A tyrosine on a loop, followed by a glycine and a leucine, is the landmark of this site on a putative bacterial 3-methyladenine DNA glycosylase. The binder is a helical miniprotein of 75 residues.

Target sequence: MSLALPAPALAPLLLGASLTVRGCTGRIVETEAYTPDDPASHSFPGPTRRNAAMFGPPGHAYVYRIYGLHWCLNVVGLPGHAVLIRALEPLSGLEAMQARRGPGKPLCKGPGMLAEALGITGADDARPFDSADFSLTLDPPEAYLTGTRIGITKAADWPLRFGLTGSRHLSRGF

Starting binder: MEWLREILKQLSEKELEKVMKRLKKKLGSSLFFDEVVNYYASPFNTQEDYAEFVFFIMEELMEKFDKEDVLAALR

Predicted complex (target, then binder):
């Protein structure tokens, strides 16, 4: 399946997908779309050293670090278009996820959480989703929730956050 | 807390990173800190974007932590 789509189309398409990393699998339940004409997007100023993967081939990861905190995983669509994975429903590999996260901590109810649970780091930046230990299997829903994105001040009212209806694994309600 | 937002906007990217490191050092054992930190993910295009991120983190932390403990990260 080609993922060469604008991020607003790709983001809801990825809902329900199985994401497999390092023997762990989660279902994508929450996404956000970022486009090159979007002042909240890392791609807005054009290509930089930090965001080069956003402008690379579709169906590859874009992984960036928030210094001192965590990594964030994105799936790249058309050049400059990326979908942030905000939350997963953990399906398998839960012991490994918990070991990475630490005892008693939520596994995948946030972008930093899921990246840590899956062991995602900058080494995965620009990586294609085409191997047994790094893959996506699409299963898009017929209907989904749409809302505003979290933690931004520019284009804050654009309806570019998407969620799987009825999931209890969302990072935040709609 | 517009005054906090304005202070943070005046800090360099490296100074903002130090603020985040101090917050993690002081509060990082808390499950609440873990939840707050892992909630935000916006890419940073400018120093202003990073300052806004730090502001949102600090405001949310003050919901459960002593305001002065959170604000100590500015020093």
């Amino acid at each position: 399946m080609s993922l060469a789509l604008p991020a607003p189309a790709l983001a809801p398409l990825l809902l329900g997908a199985s994401l497999t990393v390092r023997g762990c699998t989660g279902r994508i339940v929450e996404t956000e779309a970022y486009t090159p004409d979007d002042p909240a997007s890392h791609s807005f100023p054009g290509p930089t050293r930090r965001n080069a993967a956003m402008f690379g081939p579709p169906g590859h990861a874009y992984v960036y670090r928030i210094y001192g905190l965590h990594w964030c995983l994105n799936v790249v669509g058309l050049p400059g278009h990326a979908v942030l994975i905000r939350a997963l429903e953990p399906l398998s590999g839960l012991e490994a996820m918990q070991a990475r996260r630490g005892p008693g901590k939520p596994l995948c109810k946030g972008p930093g959480m899921l990246a840590e649970a899956l062991g995602i780091t900058g080494a995965d930046d620009a990586r294609p989703f085409d191997s047994a230990d790094f893959s996506l299997t699409l299963d898009p829903p017929e209907a989904y929730l749409t809302g505003t994105r979290i933690g931004i001040t520019k284009a804050a009212d654009w309806p570019l956050r998407f969620g799987l209806t009825g999931s209890r694994h969302l990072s935040r309600g709609f | 807390m517009e005054w906090l937002r304005e202070i943070l906007k005046q800090l360099s990217e490296k100074e903002l990173e130090k603020v985040m490191k101090r917050l993690k050092k002081k509060l990082g054992s808390s499950l609440f800190f873990d939840e707050v930190v892992n909630y935000y993910a916006s890419p940073f295009n400018t120093q202003e974007d990073y300052a806004e991120f730090v502001f949102f983190i600090m405001e949310e932390l003050m919901e459960k932590f002593d305001k002065e403990d959170v604000l100590a990260a500015l020093r």

Every structure and every statement about binding here comes from computational prediction, with nothing measured. Each variant is compared with the parent sequence, the best design up to that point, and mutations are always in the binder.

N45->A ranks worse. The asparagine, in the loop between helices 3 and 4, hydrogen bonds to the backbone of target S41 and rests against target H42 and P45. Alanine only grazes H42, and the binder's D49 also loses its salt bridge to target K154. The polar side chain probably helps hold this loop in place.

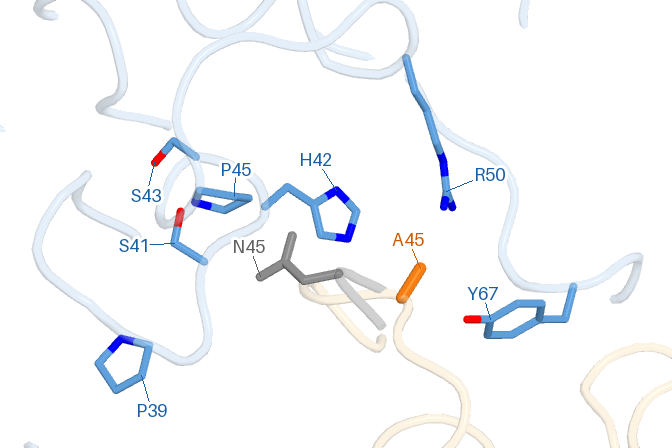
N45->A near target S41, H42 and P45, with the old side chain gray, the new one orange and target residues blue. The close-ups each come from a single predicted structure, whose polar contacts are dashed; some don't hold up in repeat predictions, and the text doesn't count them.

E17->L is predicted to be severely damaging. The glutamate in helix 2 lies against target Y67, and with leucine the complex cannot be modelled reliably. Leucine might seem a natural partner for an aromatic ring, and the contacts do not explain the result.

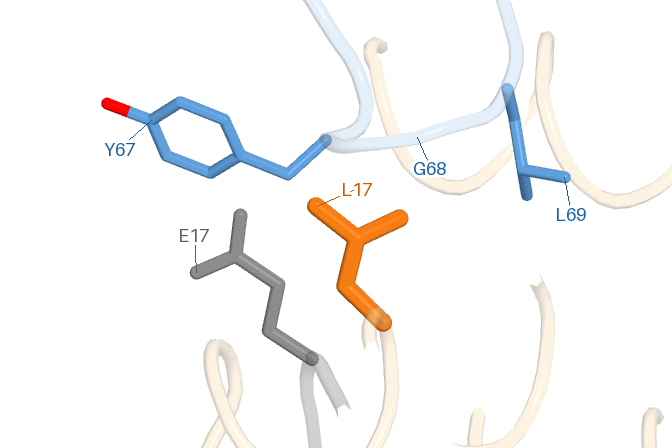
E17->L, laid onto the parent's pose, beside target Y67, G68 and L69.

Y39->W is predicted to be tolerated, with little change. This helix 3 residue keeps its backbone hydrogen bond to target R86 and its contact with R172, while contact with S171 becomes a hydrogen bond to that residue's backbone. The larger ring seems to fit without adding much.

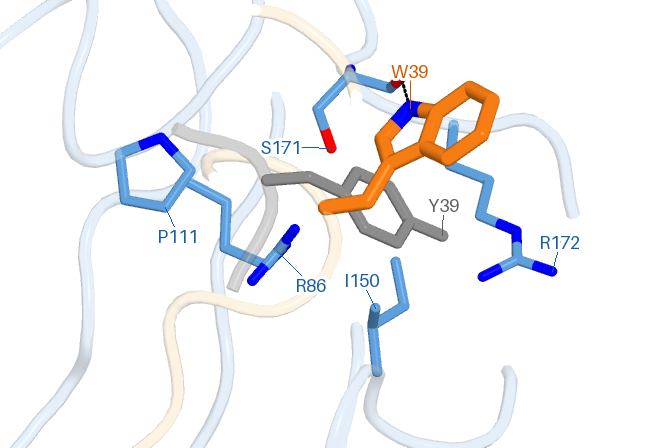
Y39->W with target R86, S171 and R172.

For P43->E, the predicted effect is negative. The loop proline sits against target Y34 and H42. Glutamate keeps both, reaches target Y64 and hydrogen bonds to the H42 backbone, but the binder's V37 and Y40 lose contact with target L69 and I150, respectively. Losing proline's rigidity, or placing a charge among rings, may outweigh the gains.

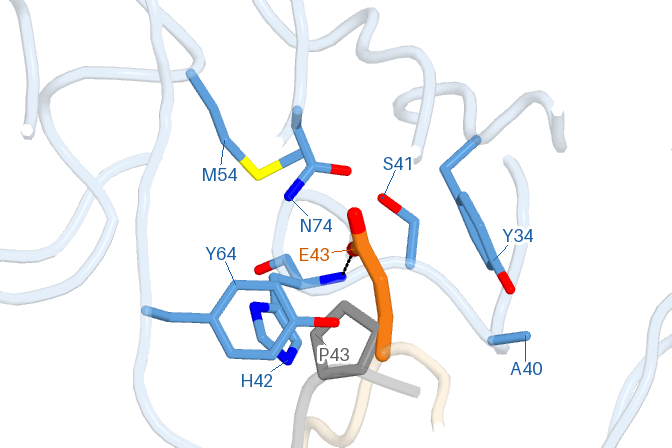
P43->E among target Y34, H42 and Y64.

Y39->D ranks level with the parent sequence. Aspartate forms salt bridges with target R86 and R172 and a hydrogen bond with S171, while the binder's N38 loses its bond to the target M113 backbone. Tyrosine, tryptophan and aspartate all retain the backbone bond to R86, which may be why such different side chains fare alike.

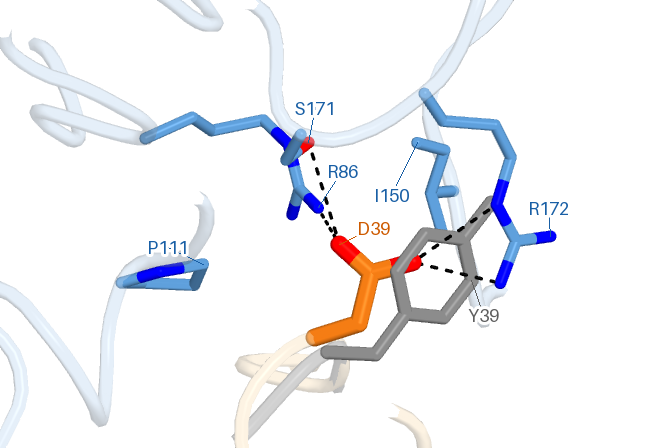
Y39->D with target R86, S171 and R172.

Y40->K is expected to reduce affinity. The tyrosine at the end of helix 3 lies against target I150 and G151, and its backbone hydrogen bonds to target H70. The lysine variant has no trustworthy placement, but a flexible, charged chain is plausibly a poor substitute for a flat ring on that nonpolar surface.

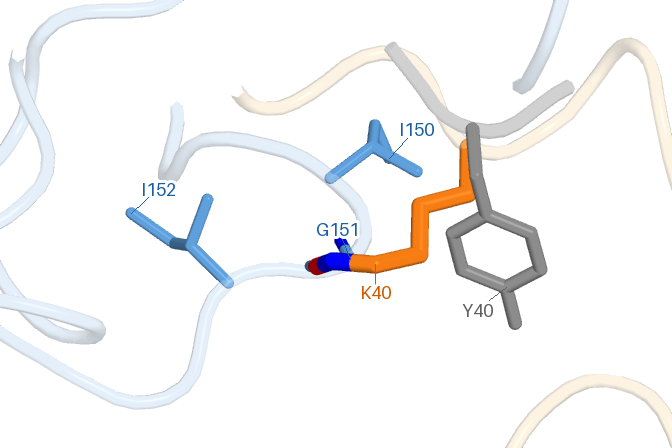
Y40->K near target I150, G151 and I152.

D34->W is predicted to weaken binding. The aspartate in helix 3 forms a salt bridge with target R101, which tryptophan cannot make. The variant's binding mode is uncertain, so lost charge and added bulk both remain possible causes.

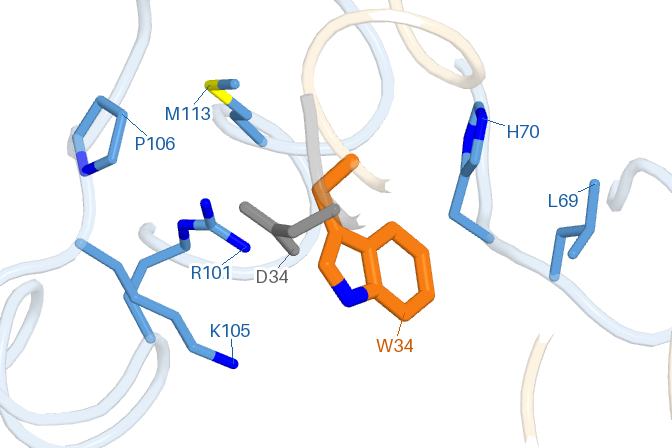
D34->W near target R101, K105 and M113.

K24->R combined with Y40->K ranks worse. In helix 2, where lysine only brushes target G68 and L69, arginine hydrogen bonds to the G68 backbone and leans on L69. K40 meets target I66 in place of the tyrosine's partners, and the binder's Y39, S42 and N45 each lose a hydrogen bond. Since Y40->K also ranks worse alone, it is the likelier cause, and the arginine's own effect is unknown.

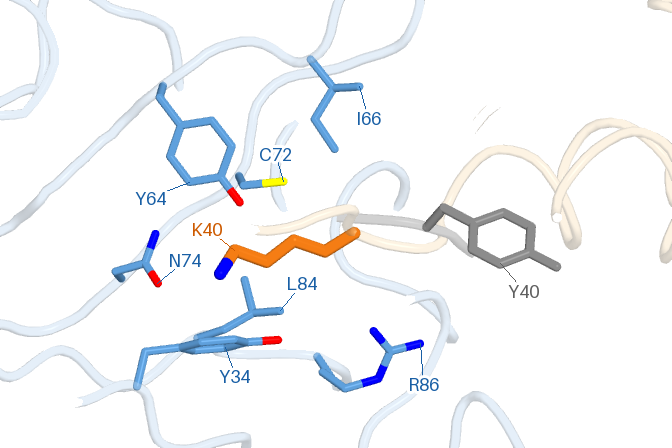
Y40->K in the double variant, near target Y64, I66 and L84.

The predicted effect of L31->I is neutral. Leucine in helix 3 touches target K105, whereas isoleucine makes no lasting contact. Elsewhere, gains at target L69 and Y67 accompany losses at M113 and T153. The leucine's contact appears dispensable.

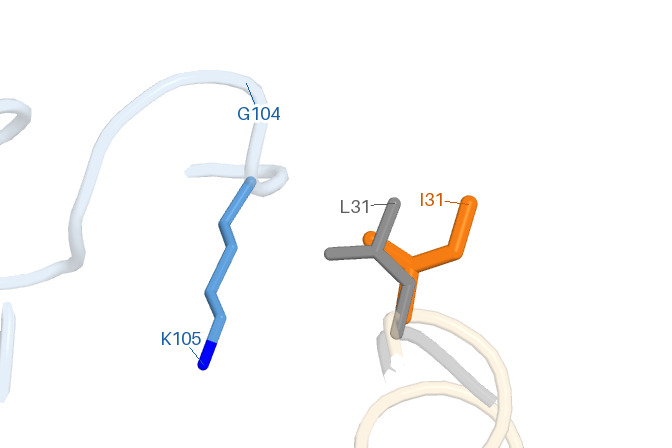
L31->I beside target G104 and K105.

D34->E with E60->K is predicted to be tolerated, ranking about the same. E34 keeps the salt bridge with target R101, while reversing the charge at position 60 in helix 4 removes the one with target R172. Unless the mutations offset each other, either acid serves at 34 and the R172 bridge matters little.

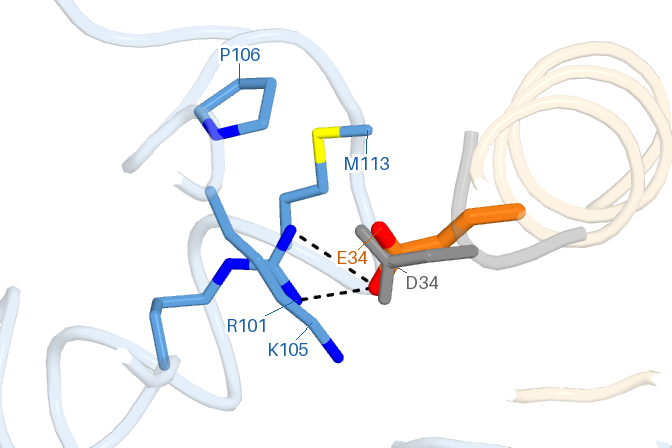
D34->E with target R101 and K105.

K24->H is predicted to strengthen binding greatly, and this variant becomes the parent sequence. Histidine settles against target L69, which lysine only skims. The rest of helix 2 adjusts too: E17 moves from target Y67 to G68, K21 also meets G68, and M20 gains Y67. In helix 3, V37 loses target L69 and Y39 its backbone bond to R86. A compact, mostly neutral ring probably suits the leucine better than a mobile, charged chain, helping the whole helix sit against this loop.

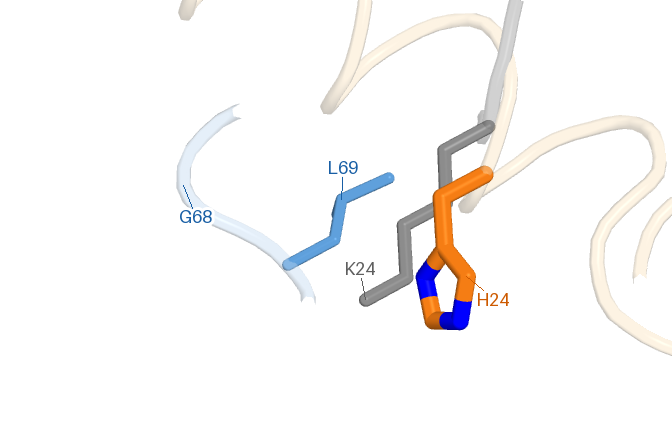
K24->H next to target G68 and L69.

H24->K together with F44->I ranks worse. The restored lysine again makes only glancing contact with target L69, and the binder's E17 and M20 lose their new contacts. In the binder loop, isoleucine keeps the backbone bond to target H42 and adds one to R50, but gives up phenylalanine's packing with target I66 and Y67. Undoing the histidine could explain the drop by itself, so F44->I cannot be judged separately.

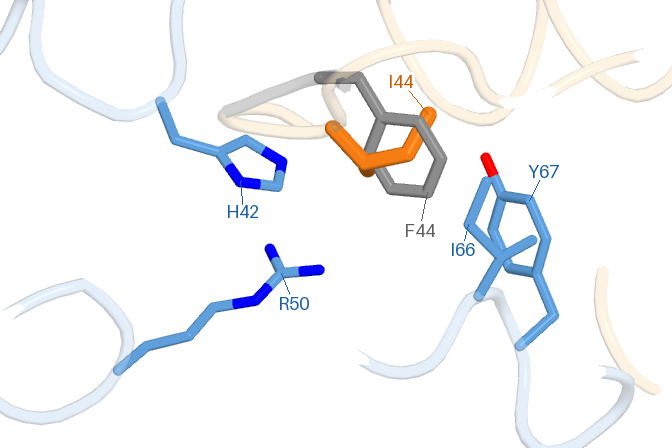
F44->I among target H42, R50, I66 and Y67.

N38->R is expected to reduce affinity sharply. The asparagine in helix 3 nestles against target G110, P111 and M113 and hydrogen bonds to the backbone of G112 and M113. Arginine gains a salt bridge with target E116 and has a backbone-to-backbone bond with G112, but loses the M113 bond and brings its positive charge close to target R101. Repulsion and a poorer fit to the backbone likely outweigh the new ion pair.

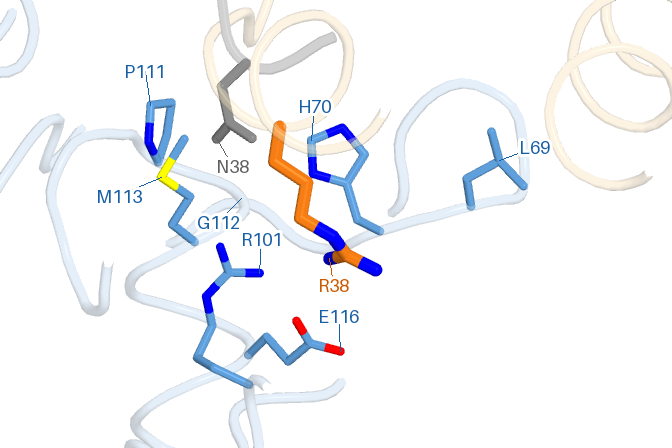
N38->R near target R101, G112, M113 and E116.

L31->N with K67->E is predicted to be advantageous, and both mutations join H24 in the parent sequence. Asparagine trades leucine's contact with target K105 for a hydrogen bond to the backbone of target G104. Binder position 67, in helix 5, has no persistent target contact with either side chain. The new bond is an appealing explanation, but the charge reversal could act through the binder's stability or overall electrostatics, and no variant separates the two.

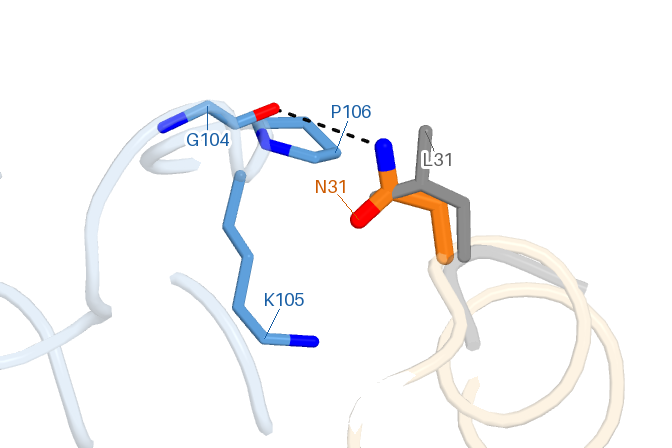
L31->N beside target G104, K105 and P106.

P43->Y ranks far worse. Tyrosine keeps proline's contacts with target Y34 and H42, extends to S41, Y64 and L84, and hydrogen bonds to N74, while the binder's Y39 loses target G151. As with glutamate, extra contacts accompany a poorer result, suggesting that proline's small size or its constraint on the loop is what counts.

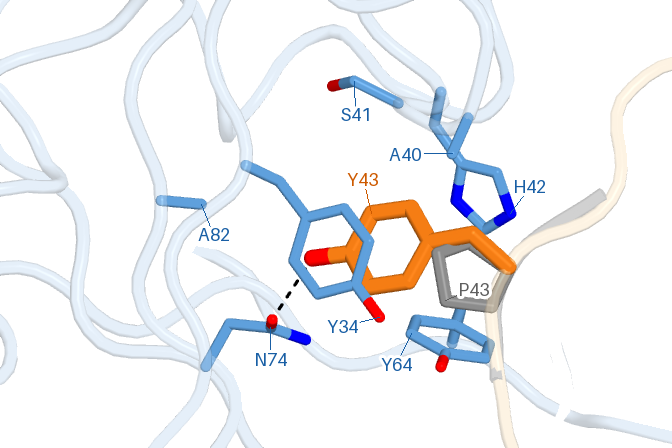
P43->Y among target Y34, H42, Y64 and N74.

For N38->Q with E59->M, the predicted effect is strongly negative. Glutamine preserves the asparagine's hydrogen bonds, and position 59 in helix 4 stays clear of the target either way. Elsewhere, the binder's F33, F44 and F53 lose contact with target L69, Y67 and T153, respectively. The longer amide might displace the binder, or losing the glutamate might affect its fold; the contacts do not settle which.

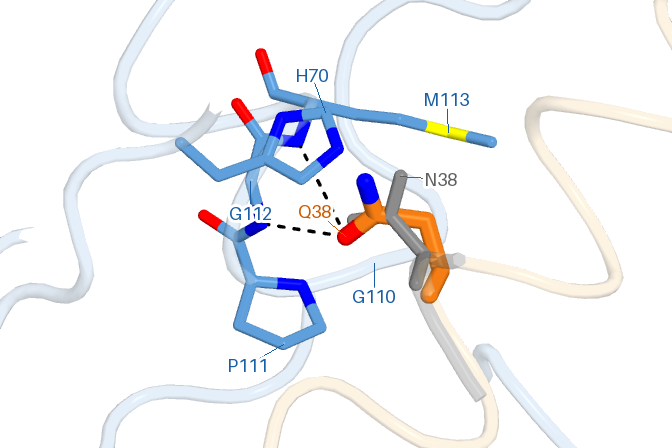
N38->Q against target G110, P111, G112 and M113.

The best design overall carries K24->H, L31->N and K67->E. It ranks far better than the starting binder, and its interface is predicted with confidence.

Final binder: MEWLREILKQLSEKELEKVMKRLHKKLGSSNFFDEVVNYYASPFNTQEDYAEFVFFIMEELMEKFDEEDVLAALR

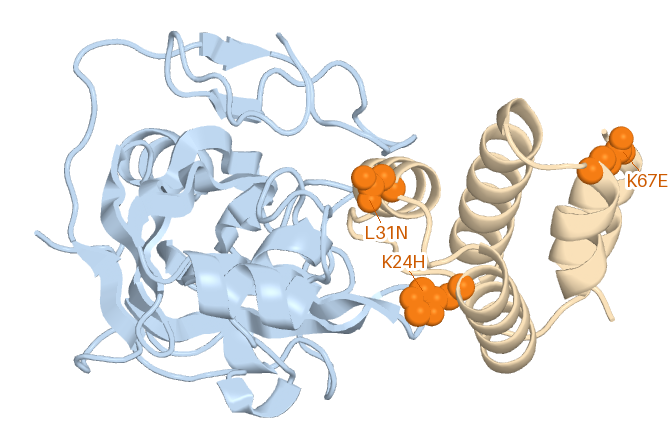
The final complex, with the target pale blue, the binder pale orange and side chains that differ from the start as orange spheres.

The predictions favor a binder that wraps the target's Y67, G68 and L69 loop in mostly uncharged side chains. Binder M20, V37, F44, Y50, F53, V54 and I57 surround Y67, while M20, F33 and H24 cover L69. Histidine at 24 is the clearest single gain, though a greasier residue is not automatically better nearby, as leucine at 17 shows.

Along the rest of the interface, the models favor short polar side chains facing target backbone: N38 at G112 and M113, N45 at S41 and, less certainly, N31 at G104. They also favor an acid at 34 opposite target R101, tyrosine at 40 against target G151, and proline at 43 against target Y34 and H42. Position 39 accepts aromatic or acidic residues, and the salt bridge from 60 looks optional. The choices to avoid are leucine at 17, tryptophan at 34, positive charge at 38 or 40, larger residues at 43 and alanine at 45, even when a substitution appears to add contacts.